# A minibinder for an MPN domain-containing protein

The target is an MPN domain-containing protein from Alphaproteobacteria.

Target sequence: MSLVISTALLESIRTHARTAGSEECCGLLLGARESGHVAAVLPAANVAAEPRHFFEIDPAVLLRAHREARTGGPAILGHYHSHPEGNPTPSPVDAAMAQGDGEIWLLVGSNGAAQAWRAVPSGRLHGRFEPIALVEADAPPAAG

Starting binder: MSKRELRTLAKKAISMDNPELISDLADAFERINGGGMMETKPLSNDEVKELHQEVLDIFDKYEQ

Folding the sequences together gives this model.
Amino acid sequence: MSLVISTALLESIRTHARTAGSEECCGLLLGARESGHVAAVLPAANVAAEPRHFFEIDPAVLLRAHREARTGGPAILGHYHSHPEGNPTPSPVDAAMAQGDGEIWLLVGSNGAAQAWRAVPSGRLHGRFEPIALVEADAPPAAG
Amino acid sequence: MSKRELRTLAKKAISMDNPELISDLADAFERINGGGMMETKPLSNDEVKELHQEVLDIFDKYEQ
Repeated sequence: MSLVISTALLESIRTHARTAGSEECCGLLLGARESGHVAAVLPAANVAAEPRHFFEIDPAVLLRAHREARTGGPAILGHYHSHPEGNPTPSPVDAAMAQGDGEIWLLVGSNGAAQAWRAVPSGRLHGRFEPIALVEADAPPAAG
Repeated sequence: MSKRELRTLAKKAISMDNPELISDLADAFERINGGGMMETKPLSNDEVKELHQEVLDIFDKYEQ
């Protein structure tokens, strides 16, 4: 499985990470669940008590995305967040937060490097995550 | 009354998977809090209380 995202959308995520500075940024990835194509990015405030070390997506953004997905809008593929001083690799804290439900985790590291992961019940990383290909392109959705 | 309680209630609505409940809560959060990262600012104590009461009233309508 691949996560397909346009250069423009990925750069918007990188800009969000840069603007957040030493704090983790976060937001939602919206699109076509079957193809892994990101159609939109919903940036969110990080409402965690210690945003330099943790992220928590603003519930207003969560509620809006869930409303739209149930009323004909794009599906929620997963989320992104940044590691301002680290690698785009999920941490043990990330693994403790993850539900193992197949959600996409897009991480951006300190140099803007991005990696995509899928949260699964028995993943190779921390028992939770499997790496997936991140494809940066405006290519049409793959056929079925 | 706390921001933590509001986050918990929002997640509860999502887990209940009730589209009308989710829509009413999304509308309430958007009216007071706005949507998206640049519109999400610290709420005043009065704003938190107003949103919290509205959220509770919405839940009462749906009976969980």

Every structure and binding outcome described here comes from computation rather than experiment.

## The loop after helix 2 and the charged contacts

The first candidate changes the binder's methionine 38 to proline, and predicted binding is much stronger. Met38, in the loop after helix 2, has no consistent partner, whereas Pro38 rests against the target's His16, Pro43 and Ala44. The ring probably both supplies a compact nonpolar surface and steadies the loop. This becomes the running best.

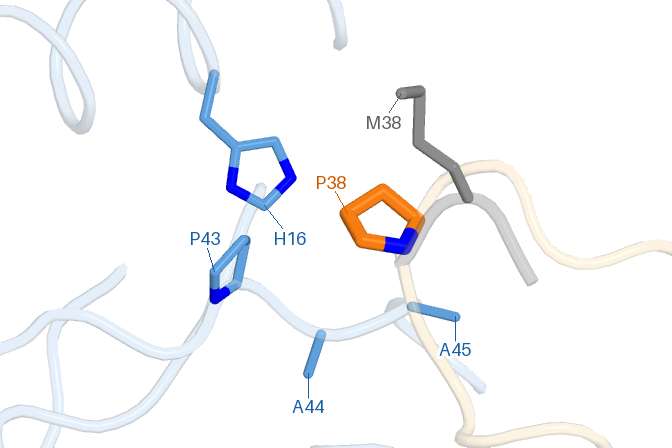
Methionine 38 to proline near the target's His16, Pro43, Ala44 and Ala45, with the old side chain gray, the new one orange and target residues blue. The close-ups each come from a single predicted structure, whose polar contacts are dashed; some don't hold up in repeat predictions, and the text doesn't count them.

Next, aspartate 17 to phenylalanine is paired with proline 38 to valine, for a large predicted loss. Asp17, in the loop between helices 1 and 2, forms a salt bridge with the target's Arg70 that phenylalanine cannot make, and valine lacks proline's backbone restraint. The candidate cannot be placed reliably on the target, and either substitution could be responsible.

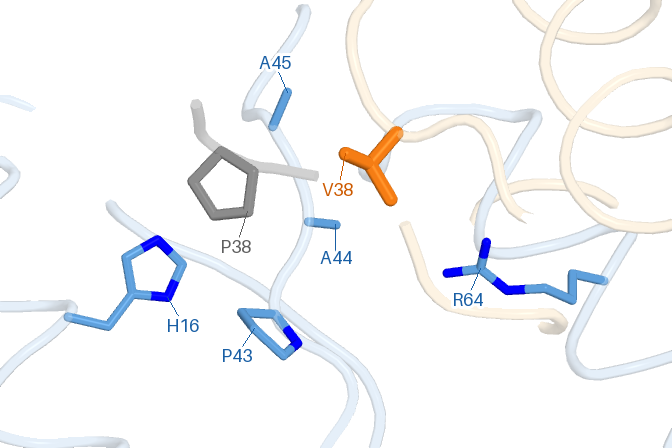
Proline 38 to valine, overlaid on the earlier pose, near the target's His16, Pro43, Ala44 and Arg64.

Changing glutamate 30 to tryptophan, in helix 2, leaves predicted binding about the same. A salt bridge to the target's Arg67 gives way to packing against its Arg64. Aromatic rings sit well against arginine, so one contact may simply compensate for the other. Glu30 stays.

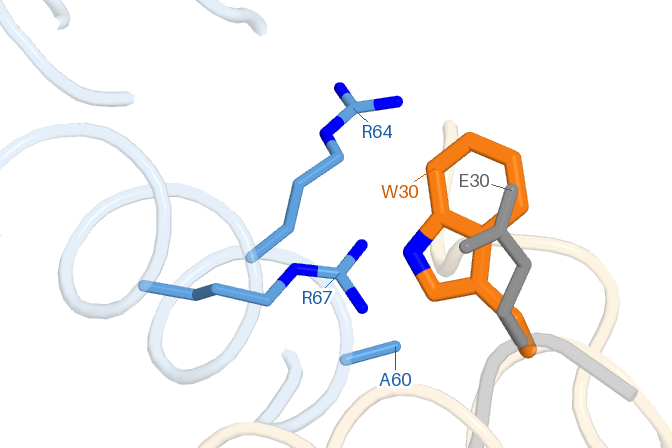
Glutamate 30 to tryptophan beside the target's Ala60, Arg64 and Arg67.

With glycine 35 to proline, the binder is predicted to bind more tightly. Gly35, in the loop after helix 2, only grazes the target's Ala60, Val61 and Arg64, while Pro35 makes a backbone hydrogen bond to Arg64. Proline has no amide hydrogen to donate, so it probably helps by holding its carbonyl in position as an acceptor. The running best now carries both prolines.

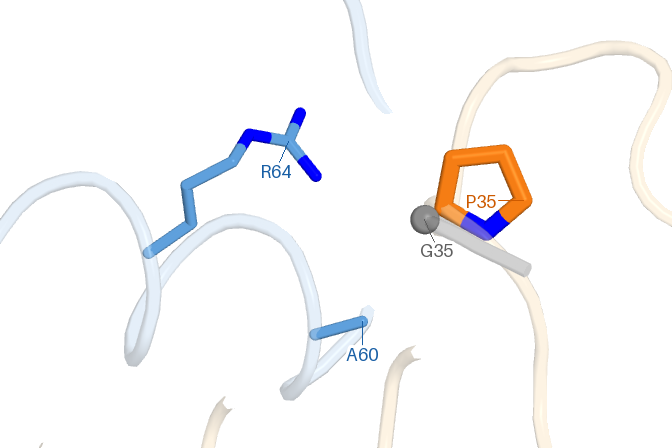
Glycine 35 to proline beside the target's Ala60 and Arg64.

## The helical face and the patch around the target's Pro43

Alanine 10 to methionine, together with proline 38 to phenylalanine, makes predicted binding much weaker. In the running best, Ala10 of helix 1 lies against the target's Leu63, and Pro38 against its His16, Pro43 and Ala44. Both replacements are bulkier and may not fit, but no dependable binding arrangement emerges to show which causes trouble.

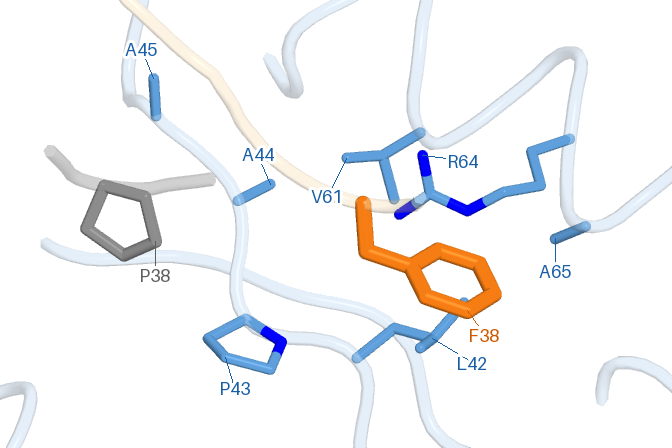
Proline 38 to phenylalanine, overlaid on the earlier pose, near target residues including Pro43, Ala44, Val61 and Arg64.

Isoleucine 22 to lysine, in helix 2, brings a large predicted loss. Ile22 nestles against the target's His66, Arg67 and Arg70, whereas Lys22 only brushes Leu63 and His66. The binder shifts, bringing its Ala10 and Ile14 onto the target's Pro59 and breaking the bridge from Asp17 to Arg70. The likely lesson is that this site offers the arginines' hydrocarbon stems for packing, while their charges repel a lysine.

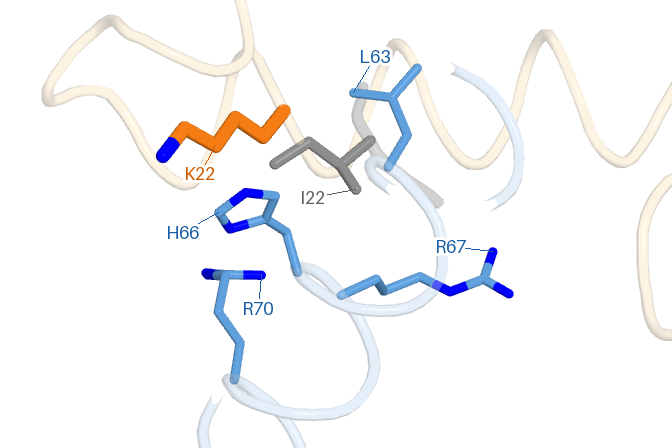
Isoleucine 22 to lysine near the target's Leu63, His66, Arg67 and Arg70.

Predicted binding is essentially unchanged by methionine 37 to leucine. In the loop, Met37 leans on the target's Pro43, while Leu37 makes only glancing contact with Pro43, Ala44, Ala45 and Arg64. The methionine's packing seems to contribute little, and the substitution is not kept.

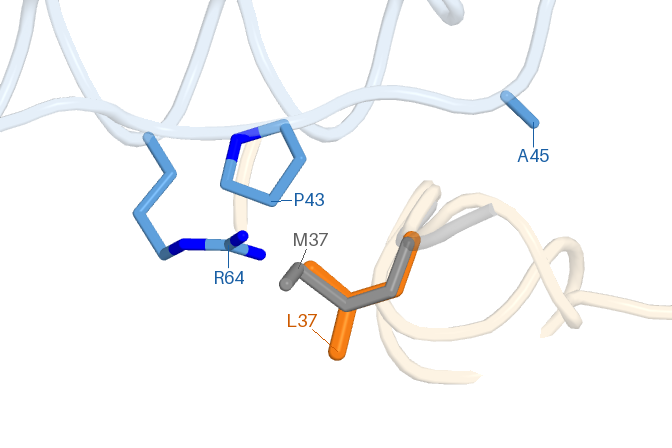
Methionine 37 to leucine near the target's Pro43, Ala45 and Arg64.

A candidate combining alanine 10 to glycine with methionine 37 to phenylalanine is predicted to bind much more weakly. Gly10 hardly reaches the target's Leu63, and glycine also tends to destabilize helices. Phe37 settles against the target's His16, Pro43 and Ala44, but the binder's Pro38 loses those same partners. The aromatic ring appears to displace its neighbor, though its effect cannot be separated from the glycine's.

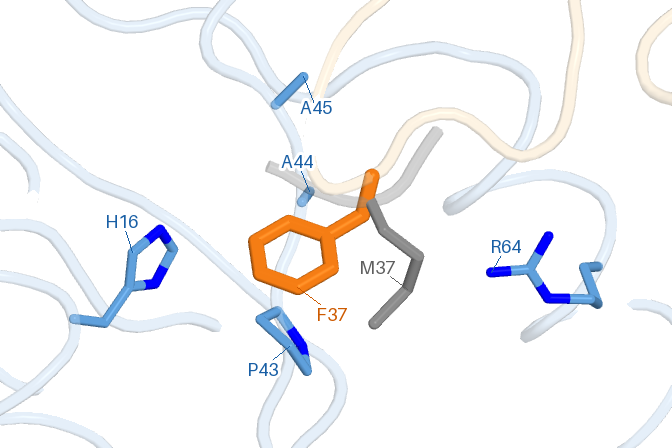
Methionine 37 to phenylalanine near the target's His16, Pro43, Ala44 and Arg64.

## Helix 2 along the target's helix

For leucine 25 to isoleucine, predicted binding is weaker. Both side chains contact the target's Leu63, but the binder's Ile22 loses its packing with His66, even as Ile14 gains a backbone hydrogen bond to Arg70. Branching close to the backbone may disturb the fit of helix 2, although the contacts do not settle the cause. Leu25 remains.

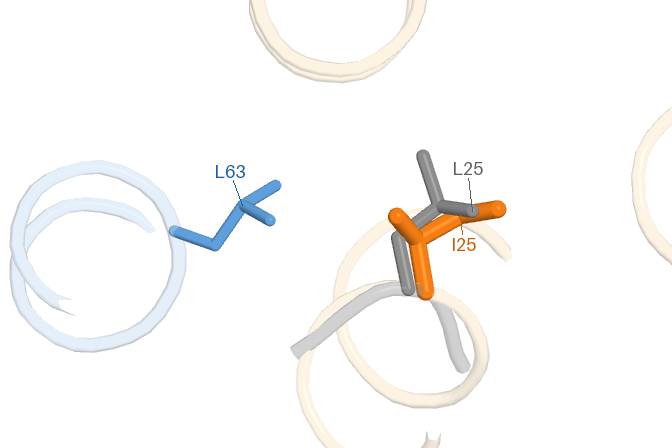
Leucine 25 to isoleucine beside the target's Leu63.

Alanine 26 to phenylalanine and glycine 36 to valine together produce a large predicted loss. Ala26, in helix 2, sits against the target's Leu63 and Arg67, where a ring may have no room. Gly36 makes a backbone-to-backbone hydrogen bond with the target's Ala45, perhaps from a loop conformation that valine resists. The candidate's placement is too uncertain to test either explanation.

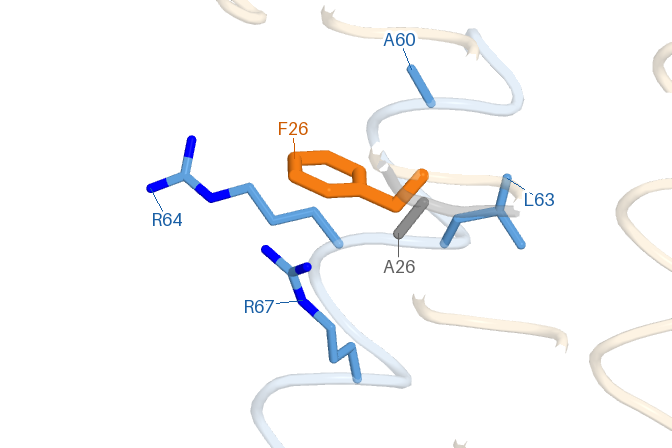
Alanine 26 to phenylalanine near the target's Ala60, Leu63, Arg64 and Arg67.

Isoleucine 22 to leucine makes no appreciable difference to predicted binding. Leu22 keeps the packing with the target's His66, Arg67 and Arg70. Arg70 exchanges its salt bridge with the binder's Asp17 for hydrogen bonds to the backbone of Ile14 and Met16. Set beside the lysine result, this suggests that nonpolar bulk matters more here than exact branching. The running best keeps Ile22.

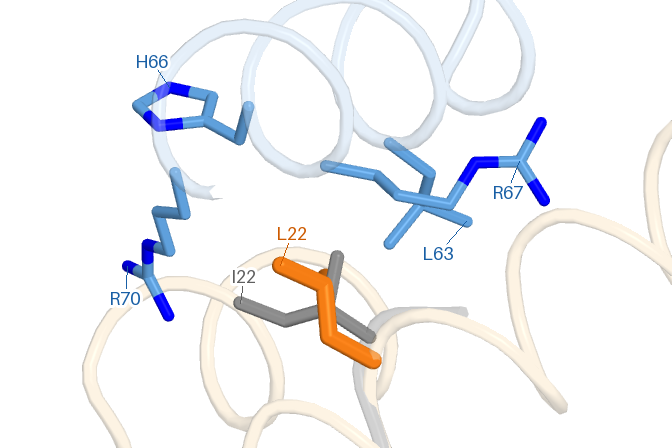
Isoleucine 22 to leucine near the target's Leu63, His66, Arg67 and Arg70.

When isoleucine 22 to alanine accompanies aspartate 27 to proline, the binder is predicted to bind far more weakly. It adopts a different orientation, with neither position in steady contact. Alanine gives up the packing against the target's His66, Arg67 and Arg70, while proline removes a salt bridge to Arg67 and may kink helix 2. Either could account for the loss.

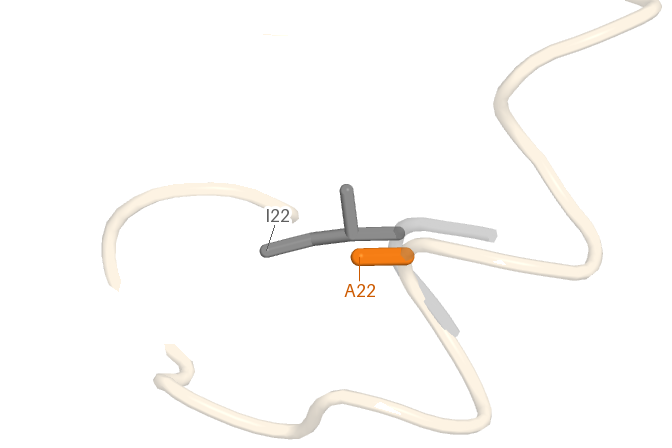
Isoleucine 22 to alanine, with the old binder overlaid on the new pose and no target residue close enough to draw.

## Helix 1, the loop and the region around the target's Pro59

Arginine 7 to alanine, made with methionine 37 to threonine, gives a predicted gain. In helix 1, Arg7 lies against the target's Glu56 and Pro59 and forms a salt bridge with Glu56; Ala7 keeps only packing with Glu56. Thr37 trades methionine's packing on the target's Pro43 for light contact with Pro43, Ala44, Ala45 and Val61. The binder's Lys11 also gains contact with the target's Leu62. Shorter side chains may let the surfaces settle together, but neither substitution can be credited alone. Both enter the running best.

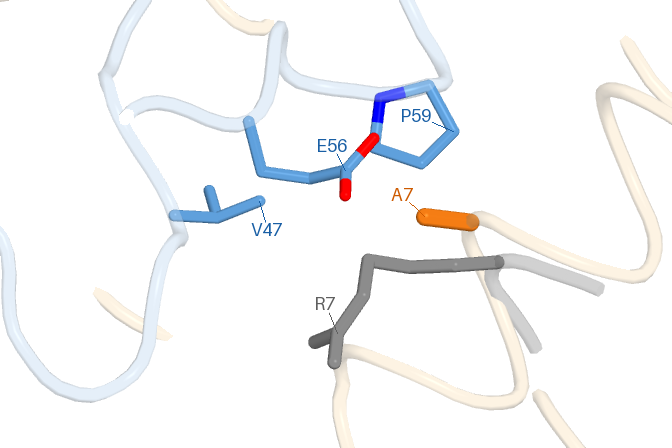
Arginine 7 to alanine near the target's Val47, Glu56 and Pro59.

Following this with threonine 37 to valine leaves predicted binding about level. These similarly shaped side chains both skim the target's Pro43, Ala44, Ala45 and Val61, so threonine's hydroxyl appears to offer nothing special. Thr37 is retained.

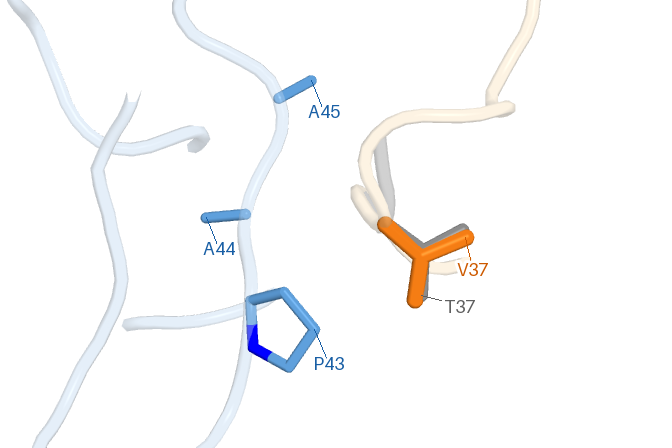
Threonine 37 to valine near the target's Pro43, Ala44 and Ala45.

Predicted binding is much weaker with alanine 26 to valine plus asparagine 33 to methionine, both in helix 2. Val26 adds the target's Arg64 to alanine's partners, Leu63 and Arg67, while Met33 loses asparagine's hydrogen bond to Asp58 and merely grazes Ala60. The binder moves, and its Ile22, Ser23 and Pro35 lose their links to His66, Arg67 and Arg64, respectively. Valine may wedge the helices apart, though the missing hydrogen bond could matter as much.

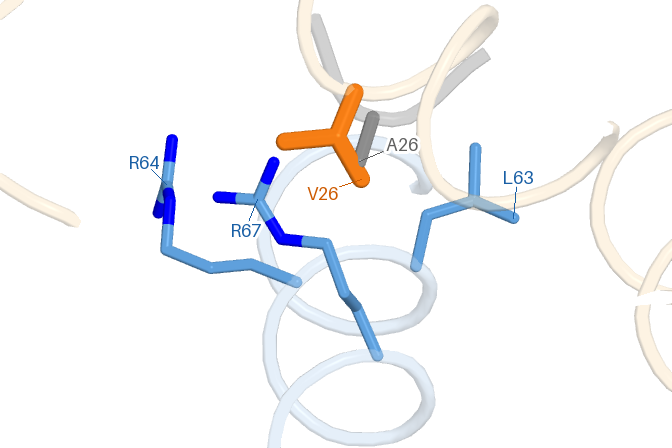
Alanine 26 to valine near the target's Leu63, Arg64 and Arg67.

Pairing alanine 10 to glutamate with asparagine 33 to aspartate results in a large predicted loss. The binder docks differently, and Ala10's contact with the target's Leu63 and Asn33's hydrogen bond to its Asp58 both disappear. Glutamate would put a charge against a nonpolar surface, and aspartate would face another acid. Both are plausible causes, and neither is isolated.

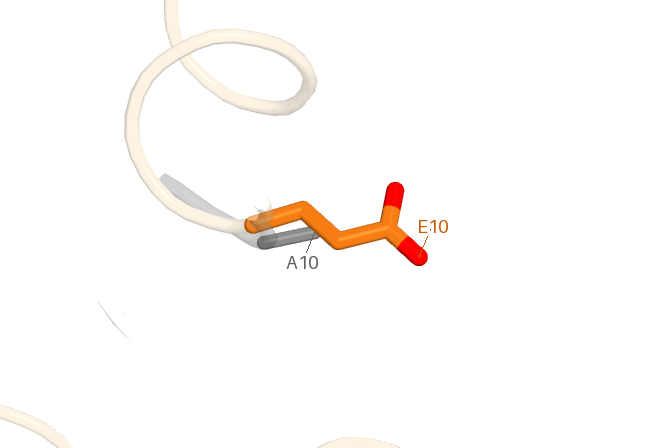
Alanine 10 to glutamate, with the old binder overlaid on the new pose and no target residue within drawing range.

## What the target wants from a binder

The best design overall carries arginine 7 to alanine, glycine 35 to proline, methionine 37 to threonine and methionine 38 to proline. It is predicted to bind much more tightly than the starting binder, with a confidently modelled interface.

Final binder: MSKRELATLAKKAISMDNPELISDLADAFERINGPGTPETKPLSNDEVKELHQEVLDIFDKYEQ

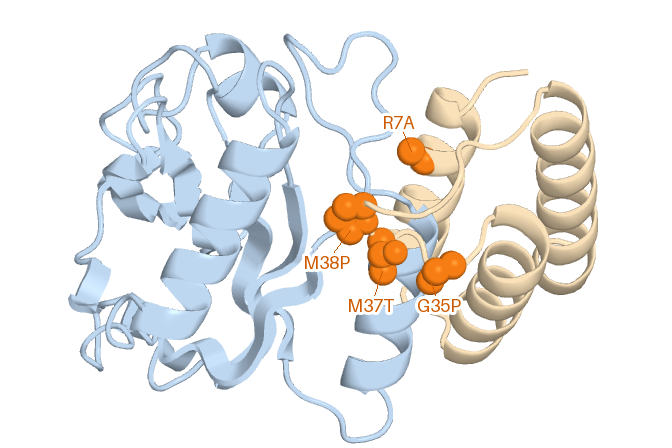
The final complex, with the target pale blue, the binder pale orange and side chains that differ from the start as orange spheres.

The predictions favor a close-fitting nonpolar face around the target's Leu63, formed by the binder's Ala10, Ile14, Leu25, Ala26 and Phe29. Position 25 prefers leucine to isoleucine, and position 22 takes either one against the target's His66, Arg67 and Arg70. Alanine is the safest choice at 10 and 26, although every alternative came with a second substitution.

Around that face, the favored design pairs its Lys11, Asp17, Asp27 and Glu30 with the target's Glu56, Arg70, Arg67 and Arg64, respectively, and its Asn33 with Asp58. Not every salt bridge is needed, since position 7 can be alanine and position 30 tolerates tryptophan.

The clearest predicted gains come from the binder's loop, with Pro35 bonding to the target's Arg64 and Pro38 resting against His16, Pro43 and Ala44. Between them, Gly36 bonds to the target's Ala45, and position 37 accepts several small or aliphatic side chains.

The predictions argue against lysine at 22 and, less conclusively, against bulk at 26, an aromatic ring at 37, acids at 10 or 33, proline within helix 2, and replacing Gly36 or Pro38.